# Mutating a helical minibinder against calglandulin

Calglandulin is a calmodulin-like protein of the EF-hand family. The site was a largely helical surface, with hydrophobic side chains bordered by acidic ones, and the 71-residue binder lay against it with two helices.

Target sequence: MAHRFTPEQLVEYKEAFSLFDKDGDGAVTTAELGIVLRSLGHNPTEVQLQAIVQDVDANHSGKVDFNEFLVLVAKNTKSYEEEEEEIREAFRVFDKNGNGYITVGELRHVMTNLGEKLTDEEVDQMIKDADLDGDGKVNYEEFVQVMTEK

Starting binder: SEERRRRREEVEARFDRYLDKFSDLLKELKKELKESKDDDDDVEEIKEKIRLIIRVMKFIQYLKAFILKRL

Structure prediction before any mutation:
Amino acid sequence: MAHRFTPEQLVEYKEAFSLFDKDGDGAVTTAELGIVLRSLGHNPTEVQLQAIVQDVDANHSGKVDFNEFLVLVAKNTKSYEEEEEEIREAFRVFDKNGNGYITVGELRHVMTNLGEKLTDEEVDQMIKDADLDGDGKVNYEEFVQVMTEK
Amino acid sequence: SEERRRRREEVEARFDRYLDKFSDLLKELKKELKESKDDDDDVEEIKEKIRLIIRVMKFIQYLKAFILKRL
């Protein structure tokens, strides 16, 4: 497998990895993987982390060695087309009709059904931030079009 | 402009806080999953919640990027 890391990147990655290798056994826990990646300037989603962990930790050991870590860093380099599909999949949870819009009601419904840590005021603010046109809808197809420049 | 930069910083901070809250929830669910027996029927329910939270966090990350690009 071809790696595209410079020698400087490899040193930086090894240093960050070693900070979380508490046992000195050459591995970090899967729980620490997200923190290591963020310390190196990557920002994987939790979806990406879960998929990666399932790929590399088939034994459910809960640990990732440095070579496996480099592989997942390389896998986080995405083509633009793959990123477009991930964007669409993330919005599809809310846009059940597939029309490129998410209503304020759909967004609120999903957020409140999670029984989660966002207050009603925080959900309202998120909707206000997202409703840039003031029309009661979140238009993610315009975002996708800008990213693809079609 | 200075006002545009301030708005971008405020949105970024709010969305990062939302993501932190869901990240904390995800950690709690992962801990609950680890403490469950592998053959427990509740395991699948916890896994489904984890998958849903992951999708919601991904949505929030992309929505943040969309808003910041338009500001």
């Amino acid at each position: 497998m071809a790696h595209r890391f410079t020698p400087e990147q490899l040193v930086e990655y090894k240093e960050a990895f070693s900070l979380f290798d508490k046992d000195g056994d050459g591995a970090v826990t899967t729980a620490e993987l997200g923190i290591v990646l963020r310390s190196l300037g990557h920002n994987p989603t939790e979806v990406q982390l879960q998929a990666i962990v399932q790929d590399v930790d088939a034994n459910h050991s809960g640990k990732v060695d440095f070579n496996e870590f480099l592989v997942l860093v390389a896998k986080n380099t995405k083509s633009y087309e793959e990123e477009e599909e991930e964007i669409r999949e993330a919005f599809r949870v809310f846009d059940k009709n597939g029309n490129g819009y998410i209503t304020v009601g759909e967004l609120r419904h999903v957020m409140t059904n999670l029984g989660e840590k966002l207050t009603d005021e925080e959900v309202d603010q998120m909707i206000k931030d997202a409703d840039l046109d003031g029309d009661g809808k979140v238009n993610y197809e315009e975002f996708v079009q800008v990213m693809t420049e079609k | 402009s200075e006002e545009r930069r301030r708005r971008r910083e405020e949105v970024e901070a709010r969305f990062d806080r939302y993501l932190d809250k869901f990240s904390d929830l995800l950690k709690e669910l992962k801990k609950e999953l680890k403490e469950s027996k592998d053959d427990d029927d509740d395991v699948e329910e916890i896994k489904e919640k984890i998958r849903l939270i992951i999708r919601v966090m991904k949505f929030i990350q992309y929505l943040k990027a969309f808003i910041l690009k338009r500001l």

All structures and changes in binding were computed, not measured. Each trial mutated the working design, the best binder so far, and its mutations were discarded unless noted.

## Trial 1

With arginine in place of Glu12, asparagine in place of Asp16 and leucine in place of Tyr62, predicted binding held steady. The two first-helix positions had no lasting target contacts before or after. On the second helix, Leu62 gave up tyrosine's hydrogen bond to target Glu86, kept target Ile87 and reached target Phe143, apparently an even trade.

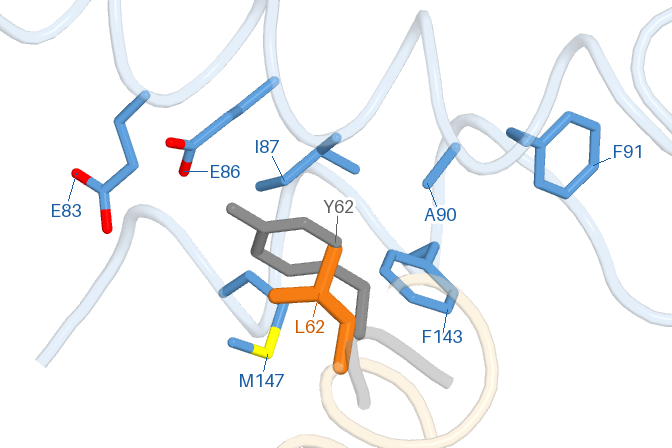
Leucine in place of Tyr62 near target Glu86, Ile87 and Phe143, with the old side chain gray, the new one orange and target residues blue. The close-ups each come from a single predicted structure, whose polar contacts are dashed; the discussion ignores those that don't recur across predictions.

## Trial 2

Once leucine stood in place of Tyr18, tyrosine in place of Lys58 and glutamate in place of Gln61, the binder was predicted to be much weaker. It had no reliable placement. Tyr18 had lain against target Leu118, Glu122 and Met126, and Lys58 had paired with target Glu86, so either loss could have mattered. Gln61 had only grazed the target.

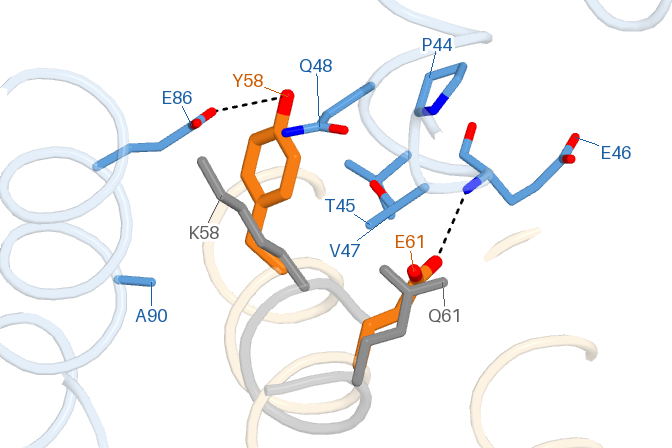
Tyrosine in place of Lys58 and glutamate in place of Gln61, with target Thr45, Glu86 and Ala90.

## Trial 3

In simulations, the variant with proline in place of Tyr18, arginine in place of Lys21 and alanine in place of Ile67 was predicted to bind far less favorably. Its position was uncertain. Proline removed the ring and probably disrupted the first helix, while alanine shortened a side chain that had met target Asp129 and Ala130. Arginine kept the charge that had paired with target Glu122.

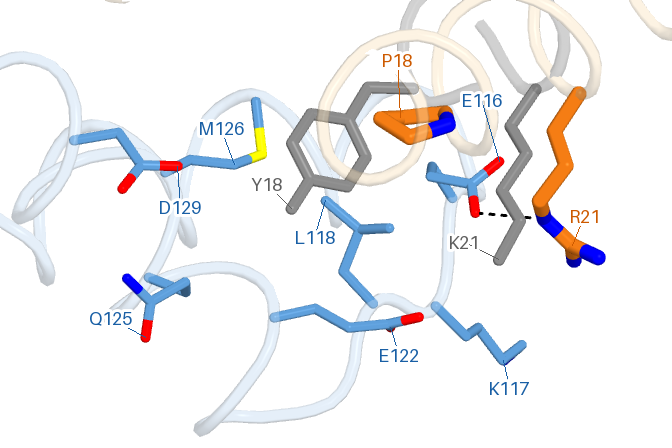
Proline in place of Tyr18 and arginine in place of Lys21, with target Lys117, Glu122 and Met126.

## Trial 4

Introducing tyrosine in place of Phe15, arginine in place of Tyr18 and methionine in place of Arg70 loosened predicted binding. Tyr15 and Arg18 both made polar bonds to target Asp129, but position 18 lost target Leu118 and its hydrogen bond to the target's Glu122 backbone. Met70 lost a salt bridge to target Glu142. The new bonds apparently did not compensate.

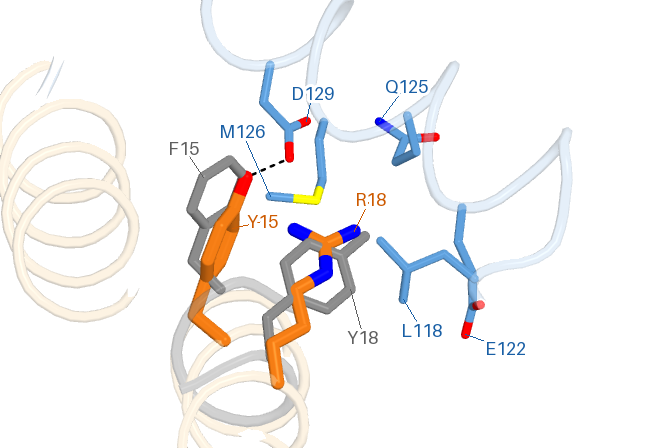
Arginine in place of Tyr18 and tyrosine in place of Phe15, with target Leu118, Met126 and Asp129.

## Trial 5

With tyrosine in place of Arg14, serine in place of Lys30 and phenylalanine in place of Ile53, the modelled binder became much weaker. No dependable complex emerged. Lys30 and Ile53 had made little or no contact, making Arg14's salt bridge to target Asp129 the likeliest loss, though a ring at 53 might also have crowded the interface.

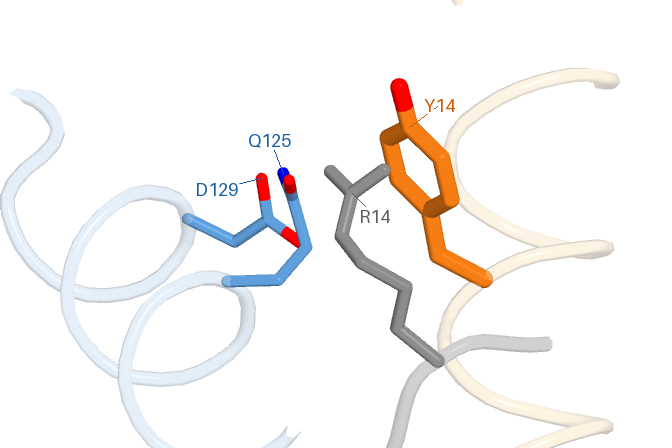
Tyrosine in place of Arg14, beside target Gln125 and Asp129.

## Trial 6

The variant with glutamine in place of Met57, glycine in place of Phe66 and isoleucine in place of Arg70 was predicted to bind more favorably than the working design. Ile70 exchanged the salt bridge for hydrophobic contact with target Phe143 and Val146, keeping target Leu132. Gly66 only skimmed the surface, and Gln57 stayed clear. The binder shifted, perhaps because removing the ring let the second helix settle differently. All three mutations entered the working design.

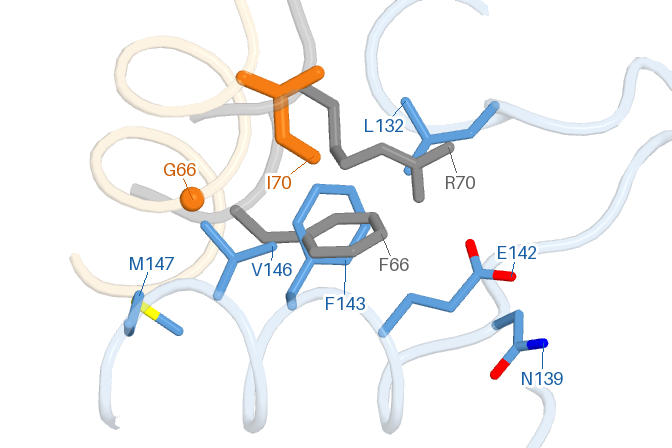
Isoleucine in place of Arg70 and glycine in place of Phe66, with target Leu132, Phe143 and Val146.

## Trial 7

Putting isoleucine in place of Phe22, isoleucine in place of Phe59 and phenylalanine in place of Ile70 gave looser predicted binding. Ile22 retained only Leu118 of its target partners, Ile59 no longer reached target Ile102 and Leu107, and Phe70 kept only target Leu132. Every replacement was hydrophobic, so reach and shape presumably mattered too.

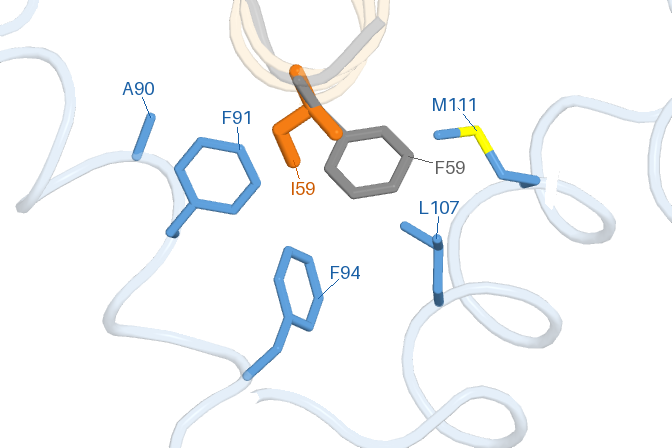
Isoleucine in place of Phe59, among target Phe91, Phe94 and Leu107.

## Trial 8

Given methionine in place of Arg14 and leucine in place of Tyr62, the binder was computed to be far weaker. It could not be placed with confidence. Tyr62 had been lying against target Ile87, Ala90, Phe91 and Met147, but leucine had been tolerated in trial 1. Suspicion therefore fell again on losing the charge opposite target Asp129.

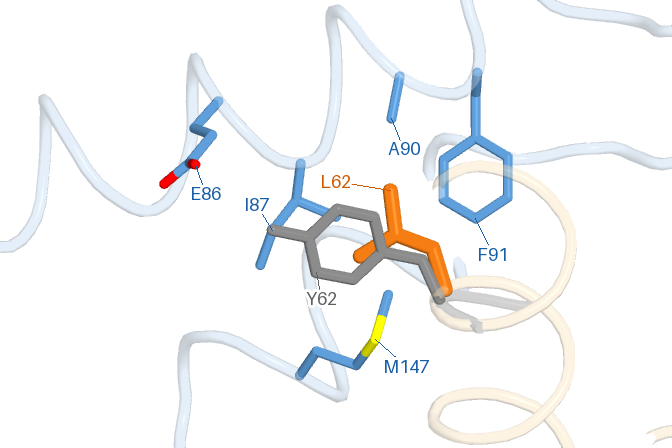
Leucine in place of Tyr62, near target Ile87, Phe91 and Met147.

## Trial 9

In simulations, the variant with glycine in place of Leu52, proline in place of Val56 and glutamine in place of Lys58 was predicted to bind about as favorably as the working design. Gly52 lost most of its contact with target Val110 and Leu114. Pro56 added target Met111, and Gln58 hydrogen-bonded to the target's His42 backbone. These gains may have offset the loss, although glycine and proline usually destabilize helices.

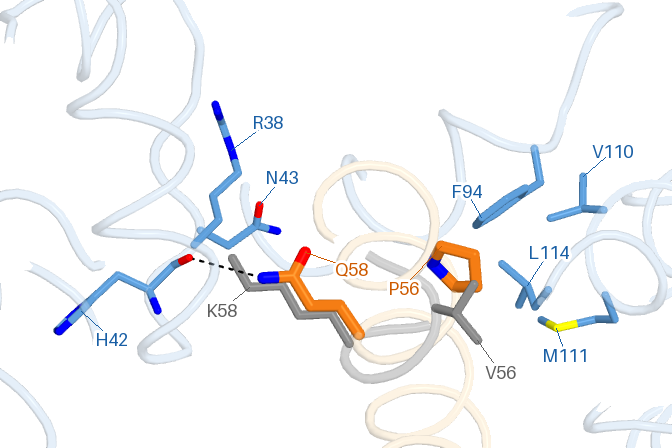
Proline in place of Val56 and glutamine in place of Lys58, with target His42, Phe94 and Met111.

## Trial 10

With arginine in place of Lys58 and leucine in place of Tyr62, predicted binding tightened. Lys58 had been only brushing target Ala90, whereas the longer arginine reached target Asn43 and restored the salt bridge to target Glu86. Leu62 kept target Ile87, Phe91 and Met147. Binder Lys30 and Leu33 also gained contact with target Leu19. The bridge was a plausible contributor, though never tested alone. Both mutations were carried forward.

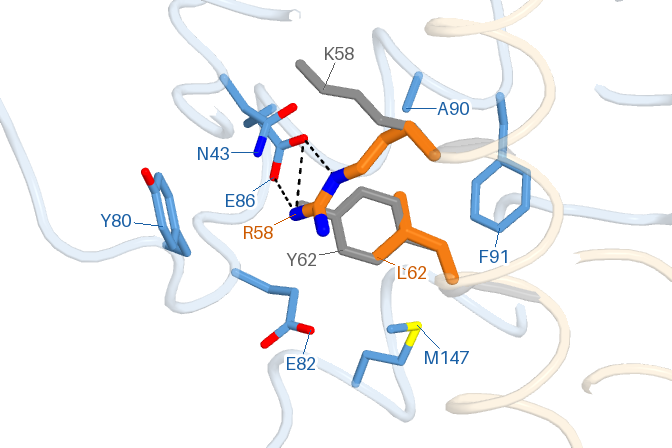
Leucine in place of Tyr62 and arginine in place of Lys58, with target Asn43, Glu86 and Phe91.

## Trial 11

Once phenylalanine stood in place of Gln61 and phenylalanine in place of Gly66, the binder was predicted to be much weaker. Position 61 remained off the target. Phe66 met target Leu132, Phe143, Val146 and Met147, yet binder Lys30 and Leu33 lost their hold around target Leu19 and Phe20. The ring may have tilted the binder, gaining locally at a distant cost.

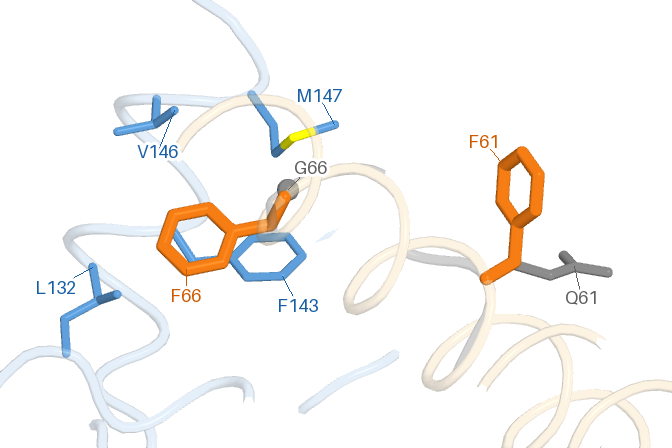
Phenylalanine in place of both Gly66 and Gln61, with target Leu132, Phe143, Val146 and Met147.

## Trial 12

The variant with tyrosine in place of Phe15, arginine in place of Ala65 and phenylalanine in place of Gly66 was computed to bind far less favorably. Tyr15 hydrogen-bonded to target Asp129, Arg65 paired with target Glu83, and Phe66 again packed extensively. However, binder Tyr18 lost its hydrogen bond and binder Leu33 left target Leu19. Bulk at 66 was the recurring suspect.

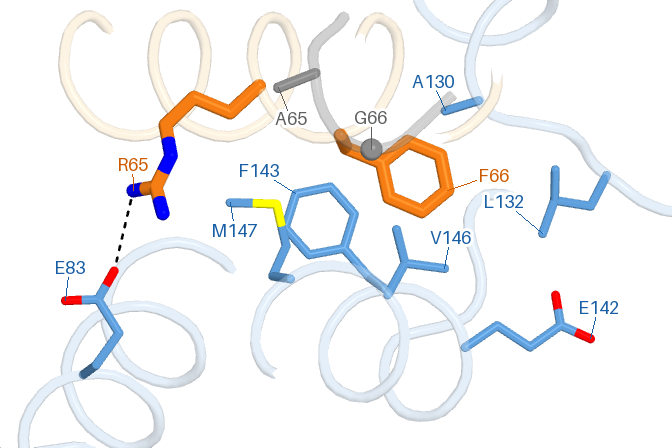
Phenylalanine in place of Gly66 and arginine in place of Ala65, with target Glu83, Phe143 and Met147.

## Trial 13

Introducing arginine in place of Tyr18 and leucine in place of Lys30 greatly loosened predicted binding. Leu30 added target Phe20, but Arg18 kept only target Met126, and binder Lys21 and Phe22 stopped packing against target Lys117. The tyrosine ring probably helped seat this stretch of the first helix.

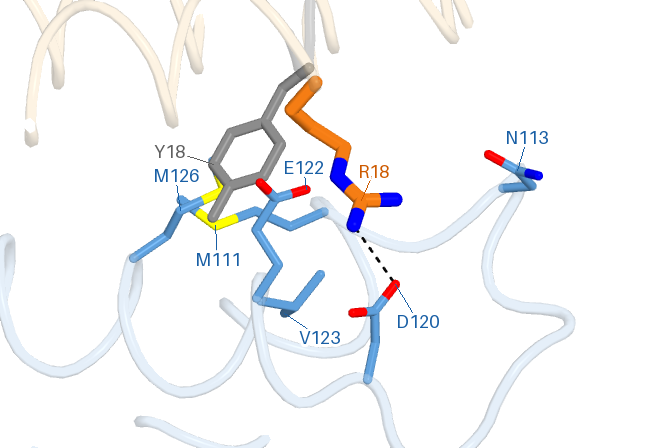
Arginine in place of Tyr18, near target Glu122 and Met126.

## Trial 14

With alanine in place of Leu52 and tyrosine in place of Leu63, the modelled binder became far weaker. No convincing bound arrangement was found. Position 52 had tolerated glycine in trial 9, which pointed toward 63. Leucine there had sat among target Phe91, Met126, Ala130 and Phe143, a hydrophobic pocket probably ill suited to a larger, hydroxyl-bearing ring.

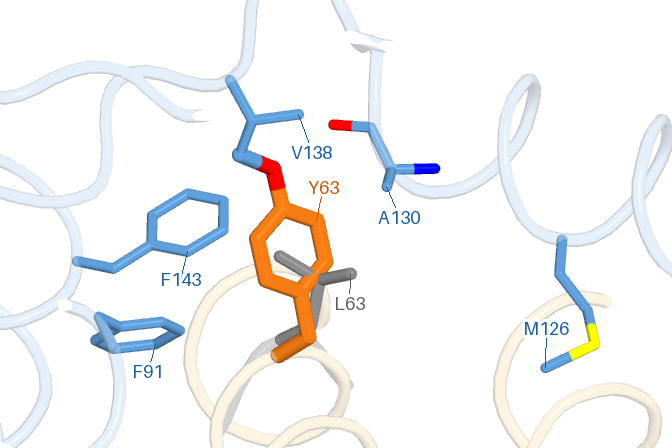
Tyrosine in place of Leu63, among target Phe91, Met126, Ala130 and Phe143.

## Trial 15

In simulations, the variant with glutamine in place of Arg7, alanine in place of Val11 and phenylalanine in place of Leu63 was predicted to bind much less favorably. The first two positions had scarcely engaged the target. Phe63 reached target Val138 but lost target Met126, and distant contacts with target Phe20, Ile35 and Arg38 disappeared. Even without a hydroxyl, a ring seemed too bulky here.

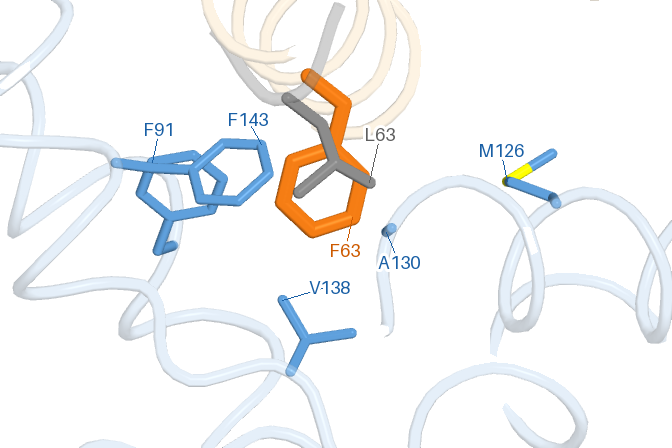
Phenylalanine in place of Leu63, among target Phe91, Met126, Val138 and Phe143.

## Trial 16

Putting aspartate in place of Val43 and phenylalanine in place of Lys47 loosened predicted binding. Early in the second helix, Lys47 had rested on target Phe20 and paired with target Glu32, while Val43 had grazed target Lys22. Neither replacement held a contact, and losing the salt bridge probably contributed.

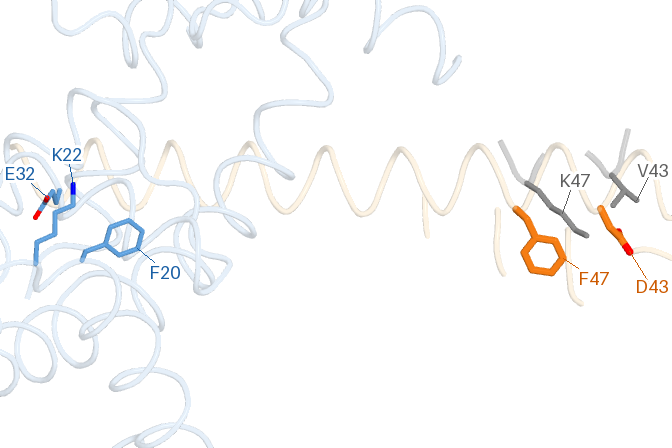
Phenylalanine in place of Lys47 and aspartate in place of Val43, with target Phe20, Lys22 and Glu32.

## What the target wanted

The best design came from trial 10 and carried Gln57, Arg58, Leu62, Gly66 and Ile70. It was predicted to bind far better than the starting binder, with a confidently modelled interface.

Final binder: SEERRRRREEVEARFDRYLDKFSDLLKELKKELKESKDDDDDVEEIKEKIRLIIRVQRFIQLLKAGILKIL

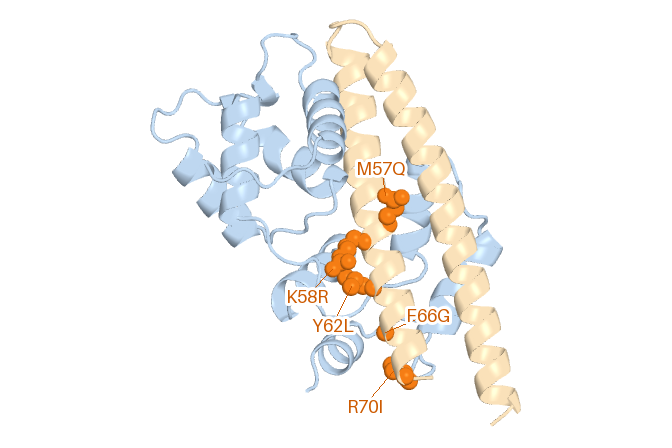
The final complex, with the target pale blue, the binder pale orange and side chains that differ from the start as orange spheres.

Mutations always came in groups, so individual preferences remained inferences. The predictions favored a hydrophobic core of well-matched shapes: binder Tyr18 against target Leu118 and Met126, Phe22 against target Leu114 and Leu118, and Phe59 reaching target Ile102 and Leu107. They favored aliphatic side chains at binder 62, 63 and 70, along the surface formed by target Phe91, Phe143 and Val146, with glycine at 66. Around the rim they favored positive charges, with binder Arg14, Lys47 and Arg58 facing target Asp129, Glu32 and Glu86, respectively.

They argued against replacing Tyr18, removing the charge at 14, or putting rings at 63, 66 or 70. Extra local contacts were a poor guide when the binder lost its hold elsewhere.